Scientist: A tryptophan, with its broad aromatic ring, sits in a loop of our target, a DUF3558 domain-containing protein from Roseobacteraceae.

The target sequence is MLAASALPLLAEQFCELDESVRFACTFDGGAKAVEVCDAFWLDGDQAQYGFFRPGQPPELAITQDLASLYYTPWNGMGGEPWSSVTFNAPGGDYRYDVWSSGETGGITVMKGATEVATLTCDPGSVSHDLDALIERIETAQISP

The starting minibinder is SDEEEFRRMVDELAELLRPYGYTREEVEEALRRSARKPFKDLTPKARAKLFEAVYERLKREGEERRR

The two are predicted to dock like this:
Amino acid sequence: MLAASALPLLAEQFCELDESVRFACTFDGGAKAVEVCDAFWLDGDQAQYGFFRPGQPPELAITQDLASLYYTPWNGMGGEPWSSVTFNAPGGDYRYDVWSSGETGGITVMKGATEVATLTCDPGSVSHDLDALIERIETAQISP
Amino acid sequence: SDEEEFRRMVDELAELLRPYGYTREEVEEALRRSARKPFKDLTPKARAKLFEAVYERLKREGEERRR
């Protein structure tokens, strides 16, 4: 039996701490979501990528050292910002390229050299951008 | 239990932040707002970082309040 009032569903989120979120958006009208976090509570400098249906465990979760993340920083030129961070799925050659451009973002899925899917965030659903994560990645890859 | 651990975290944090004028209720709310999962689903390391993150934020804000 349903309750008498329709309350907004509070979906369980992937990143554990609010302070750790570095990118988030939804897909398919909110049916799917992605969250990227700076996992500063893990030993070493690591980031996490979680793809999930809100309220369910992640369909895919990747934890990866910042030192091994491929990224493209925004070049600082005028126009719309563009940046990306690529996560590598364990046990295969799938890669998940999280990108951010102005108010939009998405995921491009690669298998080897082949693009197998592109997901564009629902309009207005992008929160955070990748700049803070990229700064952390740059620091981890430059500083001993 | 997880509930008992959360209550201890609230108690400890409220004690540390008493000089800054925070109520226990304010401390509990701050912890719940920072945690993006139910407390029982946070890893032990994330629980430790939750404590640290909320402590540092509220201490900073409390110092600004006292001037």

How should I read the outcomes?

Colleague: Every structure and every effect on binding is computed, not measured. Each round makes replacements in the running best binder and is compared with it.

Scientist: First come R33K and S34H in helix 2, A35M in the following loop, and A46K in helix 3.

Colleague: That is a predicted loss. Neither the start nor this variant has a reliable placement on the target, so contacts cannot explain it.

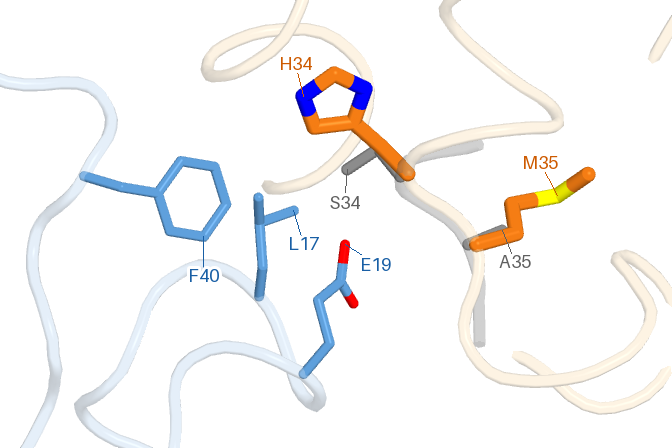
S34H and A35M near target L17, E19 and F40, with old side chains gray, new ones orange and target residues blue. Here and below, any dashes link polar atoms that lie close in one sampled model; only those that persist from model to model count as bonds in the text.

Scientist: What about L42I, in the loop before helix 3, with K45F and A46I?

Colleague: Predicted binding is essentially unchanged. The added hydrophobic surface leaves the pose unsettled.

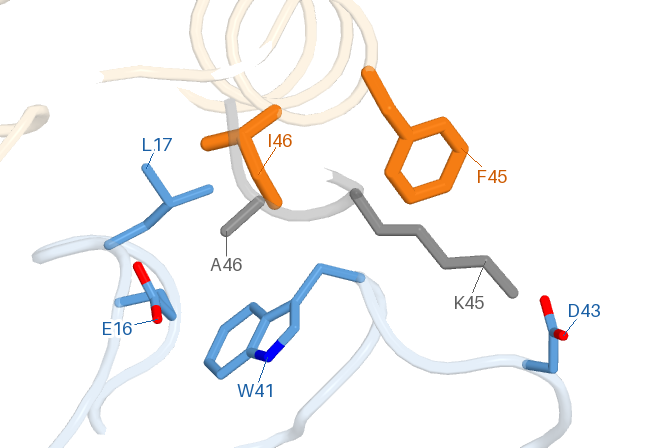
A46I and K45F near target E16, L17 and W41.

Scientist: And L42S, K45H and K49F?

Colleague: They come out behind in the prediction. Two helix 3 lysines give way to rings, and still no dependable interface forms.

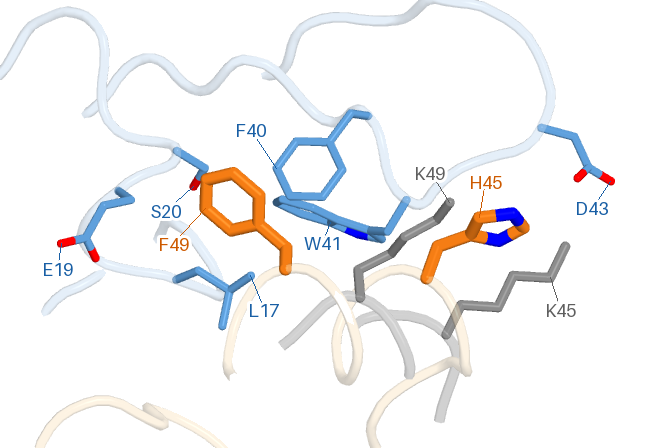
K49F and K45H near target L17, F40 and W41.

Scientist: Next are S34N, L42Y and A46Y.

Colleague: These are predicted to impair binding, again without a pose firm enough to show why.

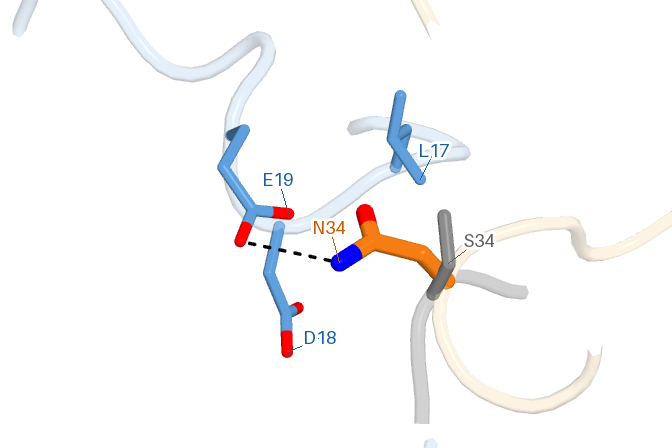
S34N near target L17, D18 and E19.

Scientist: What of L42I with K45V?

Colleague: The prediction hardly moves. Both new side chains are branched and nonpolar, and the binder's placement stays uncertain.

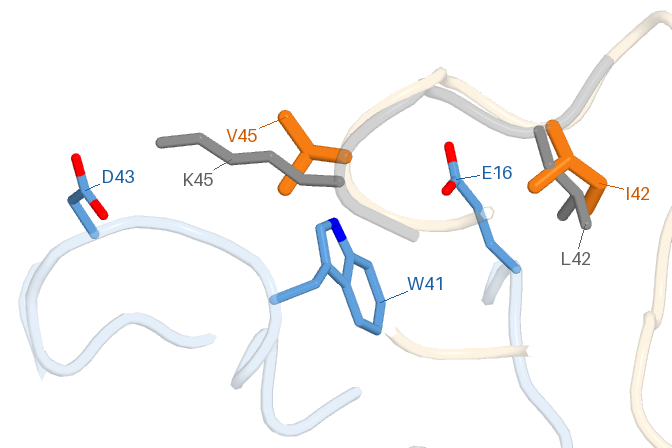
K45V and L42I near target E16, W41 and D43.

Scientist: How about R7E in helix 1, R36K and P38D in the loop, and K49R?

Colleague: A predicted loss. The binder becomes more acidic, which might suit this acidic target poorly, but there are no trustworthy contacts to check.

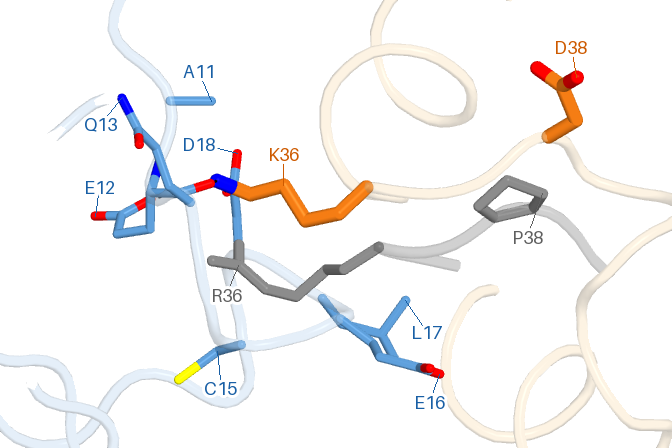
R36K and P38D near target Q13, E16 and D18.

Scientist: Then S34R, P38Q, L42H and A46F?

Colleague: The set is predicted to diminish binding, with the pose still unresolved. The start remains the running best.

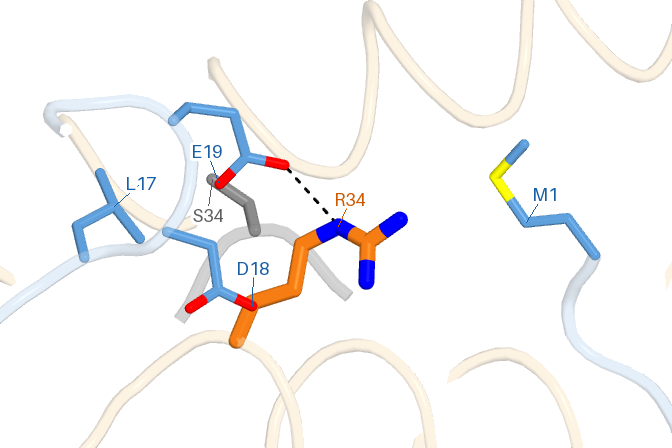
S34R near target L17, D18 and E19.

Scientist: What happens with K45N and A53V, both in helix 3?

Colleague: They bring a large predicted gain and become the running best. A well-defined pose appears. Binder N45 lies against target W41 and hydrogen-bonds to its backbone, while binder V53 packs against target E19 and F40. A short amide suits an exposed backbone group, and valine offers more nonpolar surface than alanine. Either or both could be responsible.

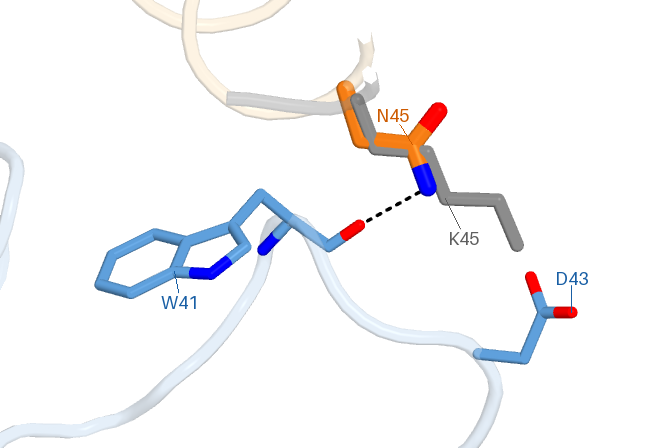
K45N near target W41 and D43.

Scientist: From there, N45F with A46Y?

Colleague: That falls far behind in the prediction, and the pose is no longer reliable. Phenylalanine cannot make the asparagine's hydrogen bond. Binder A46 had nestled against target E16 and W41, where a tyrosine may be too large.

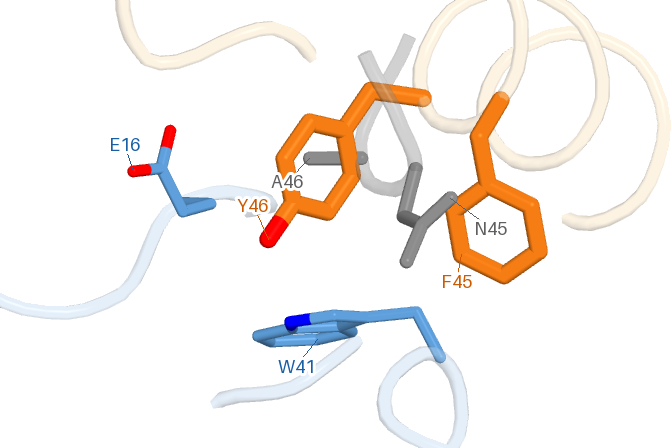
A46Y and N45F near target E16 and W41.

Scientist: Now L16V in helix 1, R36H in the loop, and V54A in helix 3.

Colleague: They are predicted to improve binding and are carried forward. Of these positions, only 36 steadily touches the target. Histidine keeps the arginine's packing on target Q13, C15 through D18, and V21, plus its main-chain hydrogen bond with E16. Salt bridges to target D18 and E35 give way to a hydrogen bond with E35. Hydrogen bonds to target Q13 and the C15 backbone disappear, as does the one from binder N45 to target W41. These contacts don't explain the gain, and the other replacements may contribute.

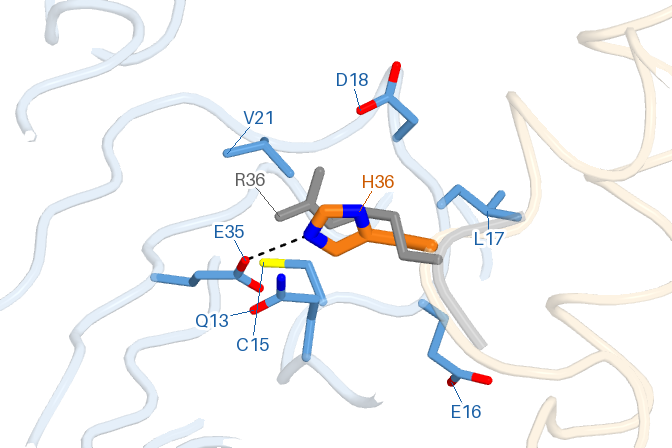
R36H among target Q13, C15, E16, D18, V21 and E35.

Scientist: What about T43S in the loop, with G62A, R66A and R67Q near the C-terminus?

Colleague: Another predicted gain, giving a new running best. Serine keeps the threonine's backbone and side-chain hydrogen bonds to target E16 but gives up packing against it, suggesting the hydroxyl matters more than the methyl. The other positions make no lasting target contact. Elsewhere, binder A46 now reaches target L17, and binder R57 gains a salt bridge with target D18. No replacement can be credited alone.

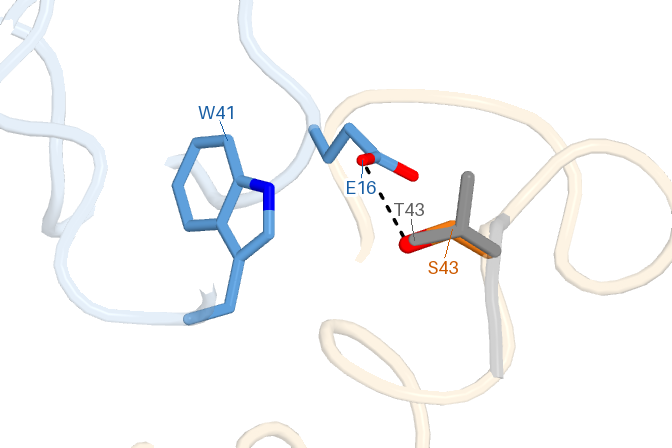
T43S near target E16 and W41.

Scientist: Next, A35H in the loop and L50Y in helix 3?

Colleague: The pair is predicted to impair binding severely, and the placement becomes uncertain. Binder A35 only grazed target E16, while binder L50 packed against target L17. The rings may crowd this stretch of the target.

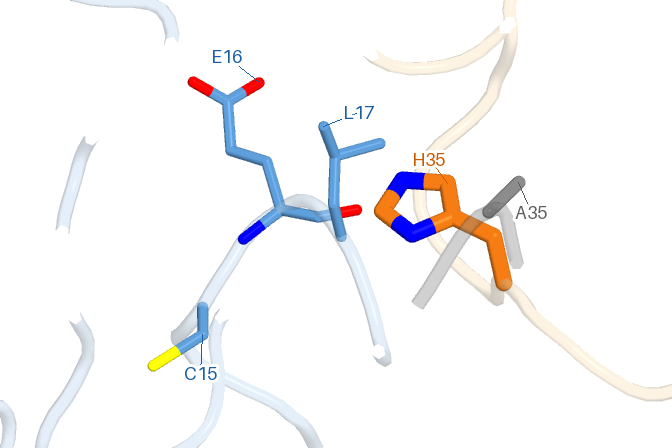
A35H near target C15, E16 and L17.

Scientist: And K37H, L42F and A46E?

Colleague: A large predicted loss, with no dependable pose left. Binder K37 had packed on target F14 and hydrogen-bonded to its backbone, and binder L42 had rested on target E16. Glutamate at 46 would bring negative charge beside that same E16, a plausible contributor.

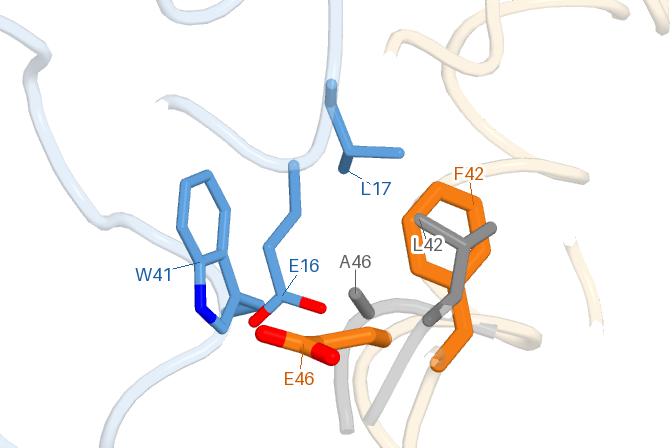
A46E and L42F near target E16, L17 and W41.

Scientist: How do L42Y and A46F fare?

Colleague: They come out far behind in the prediction, without a settled pose. The leucine and alanine both touched target E16, and the alanine also met L17 and W41. I infer that there is too little room for both rings.

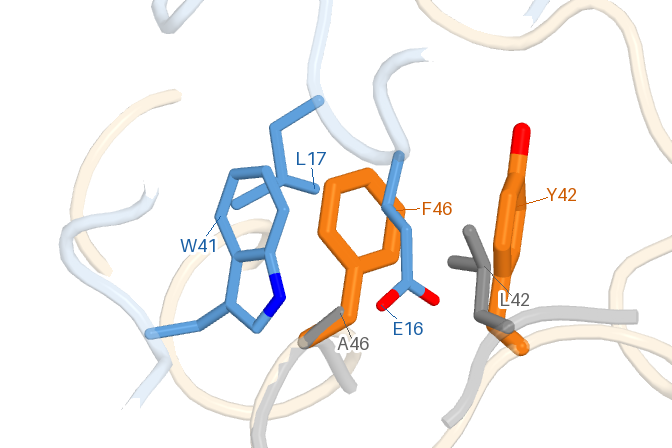
A46F and L42Y near target E16, L17 and W41.

Scientist: What about N45V with L50V?

Colleague: They are predicted to diminish binding sharply, though a pose survives. The valines still touch target W41 and L17, respectively. But the hydrogen bond from binder N45 to the W41 backbone, present again in the running best, is gone. Binder A46 also loses target L17, and binder R57 its salt bridge to target D18. New contacts, from binder H36 to target D18 and binder K49 to target L17, apparently don't compensate.

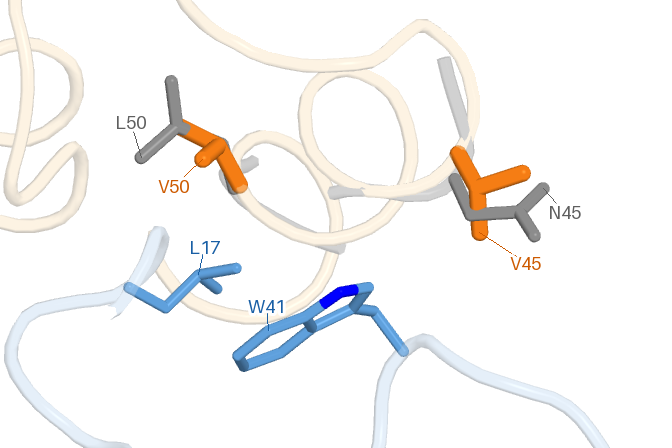
N45V and L50V near target L17 and W41.

Scientist: Then R33V with L42F?

Colleague: The predicted loss is large, and the pose is uncertain. Binder R33 only brushed target D18, so suspicion falls on the ring replacing the leucine against target E16. Losing a positive charge could matter too.

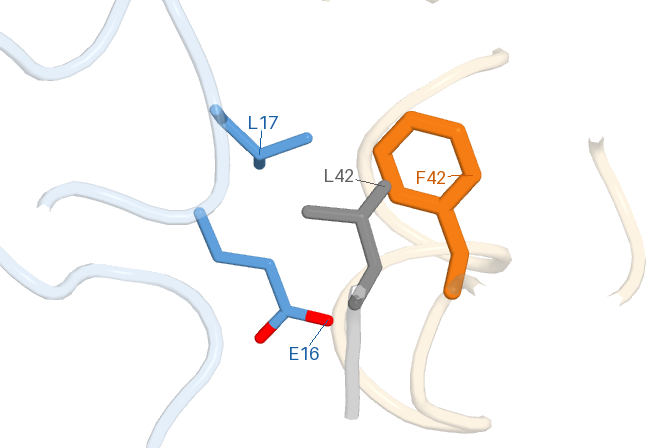
L42F near target E16 and L17.

Scientist: And S43V with N45I?

Colleague: These come out behind in the prediction. Valine keeps the backbone hydrogen bond to target E16 and packs against it, while isoleucine still touches target W41. Both side-chain hydrogen bonds vanish, however, which probably outweighs a new salt bridge from binder K37 to target E16.

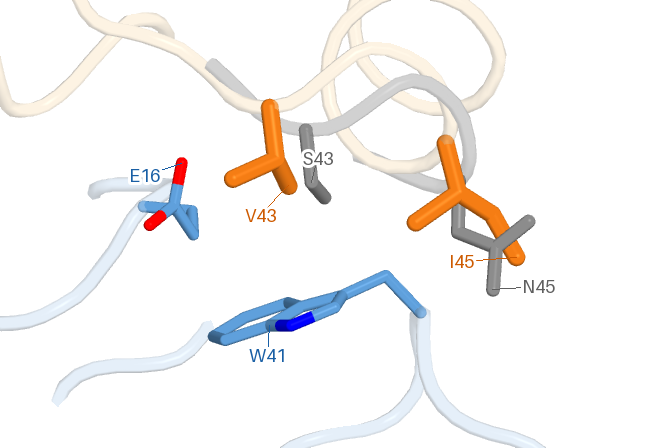
S43V and N45I near target E16 and W41.

Scientist: What of A46D with R57T?

Colleague: They are predicted to impair binding greatly, leaving no reliable pose. Aspartate puts a charge where alanine packed against target E16, L17 and W41. Threonine cannot make the arginine's salt bridges to target D18 and E19. Both plausibly clash with the needs of an acidic site.

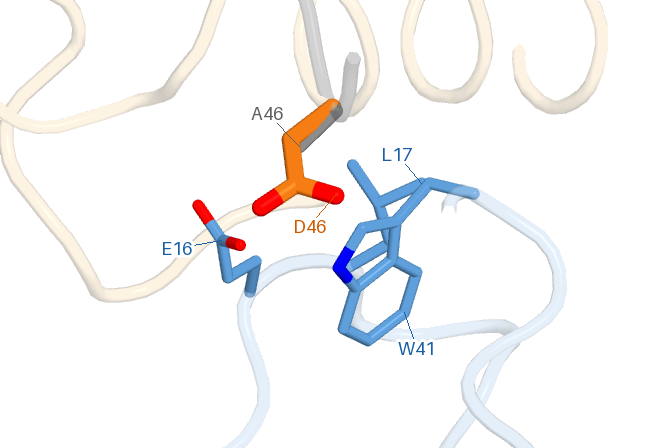
A46D near target E16, L17 and W41.

Scientist: Which design is best overall?

Colleague: The one from the T43S round, which also carries the replacements from the K45N and R36H rounds. It comes out far ahead of the start in the prediction, with a confidently modelled interface.

Its sequence is SDEEEFRRMVDELAEVLRPYGYTREEVEEALRRSAHKPFKDLSPNARAKLFEVAYERLKREAEERAQ

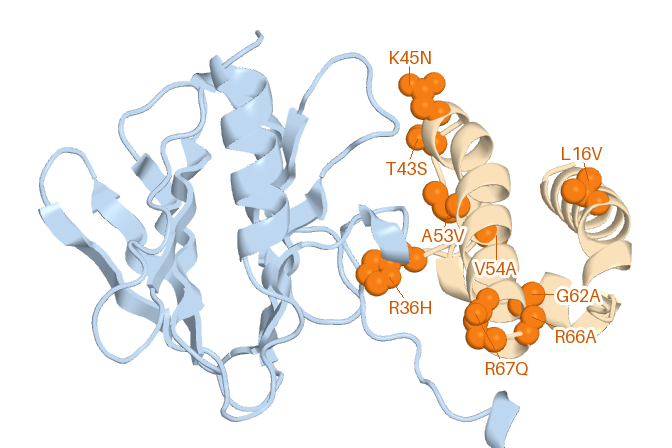
The final complex, with the target pale blue, the binder pale orange and side chains that differ from the start as orange spheres.

Scientist: So what does this target want from a binder?

Colleague: The predictions favor a binder loop running along target Q13 to D18. Binder S34 and H36 make main-chain hydrogen bonds with target D18 and E16, and their side chains reach E19 and E35, respectively. Binder K37 meets target F14, while a leucine at 42 and a small hydroxyl at 43 engage target E16.

In helix 3, they favor a short amide at 45 for the target's W41 backbone and alanine at 46. Binder K49, L50 and V53 supply aliphatic surface for target L17, F40 and W41, and arginine at 57 pairs with target D18 and E19.

Once the pose is established, they disfavor aromatic rings at 42, 46 or 50, acids at 46, and nonpolar side chains at 43 or 45. All those replacements came in combination, so each preference remains an inference.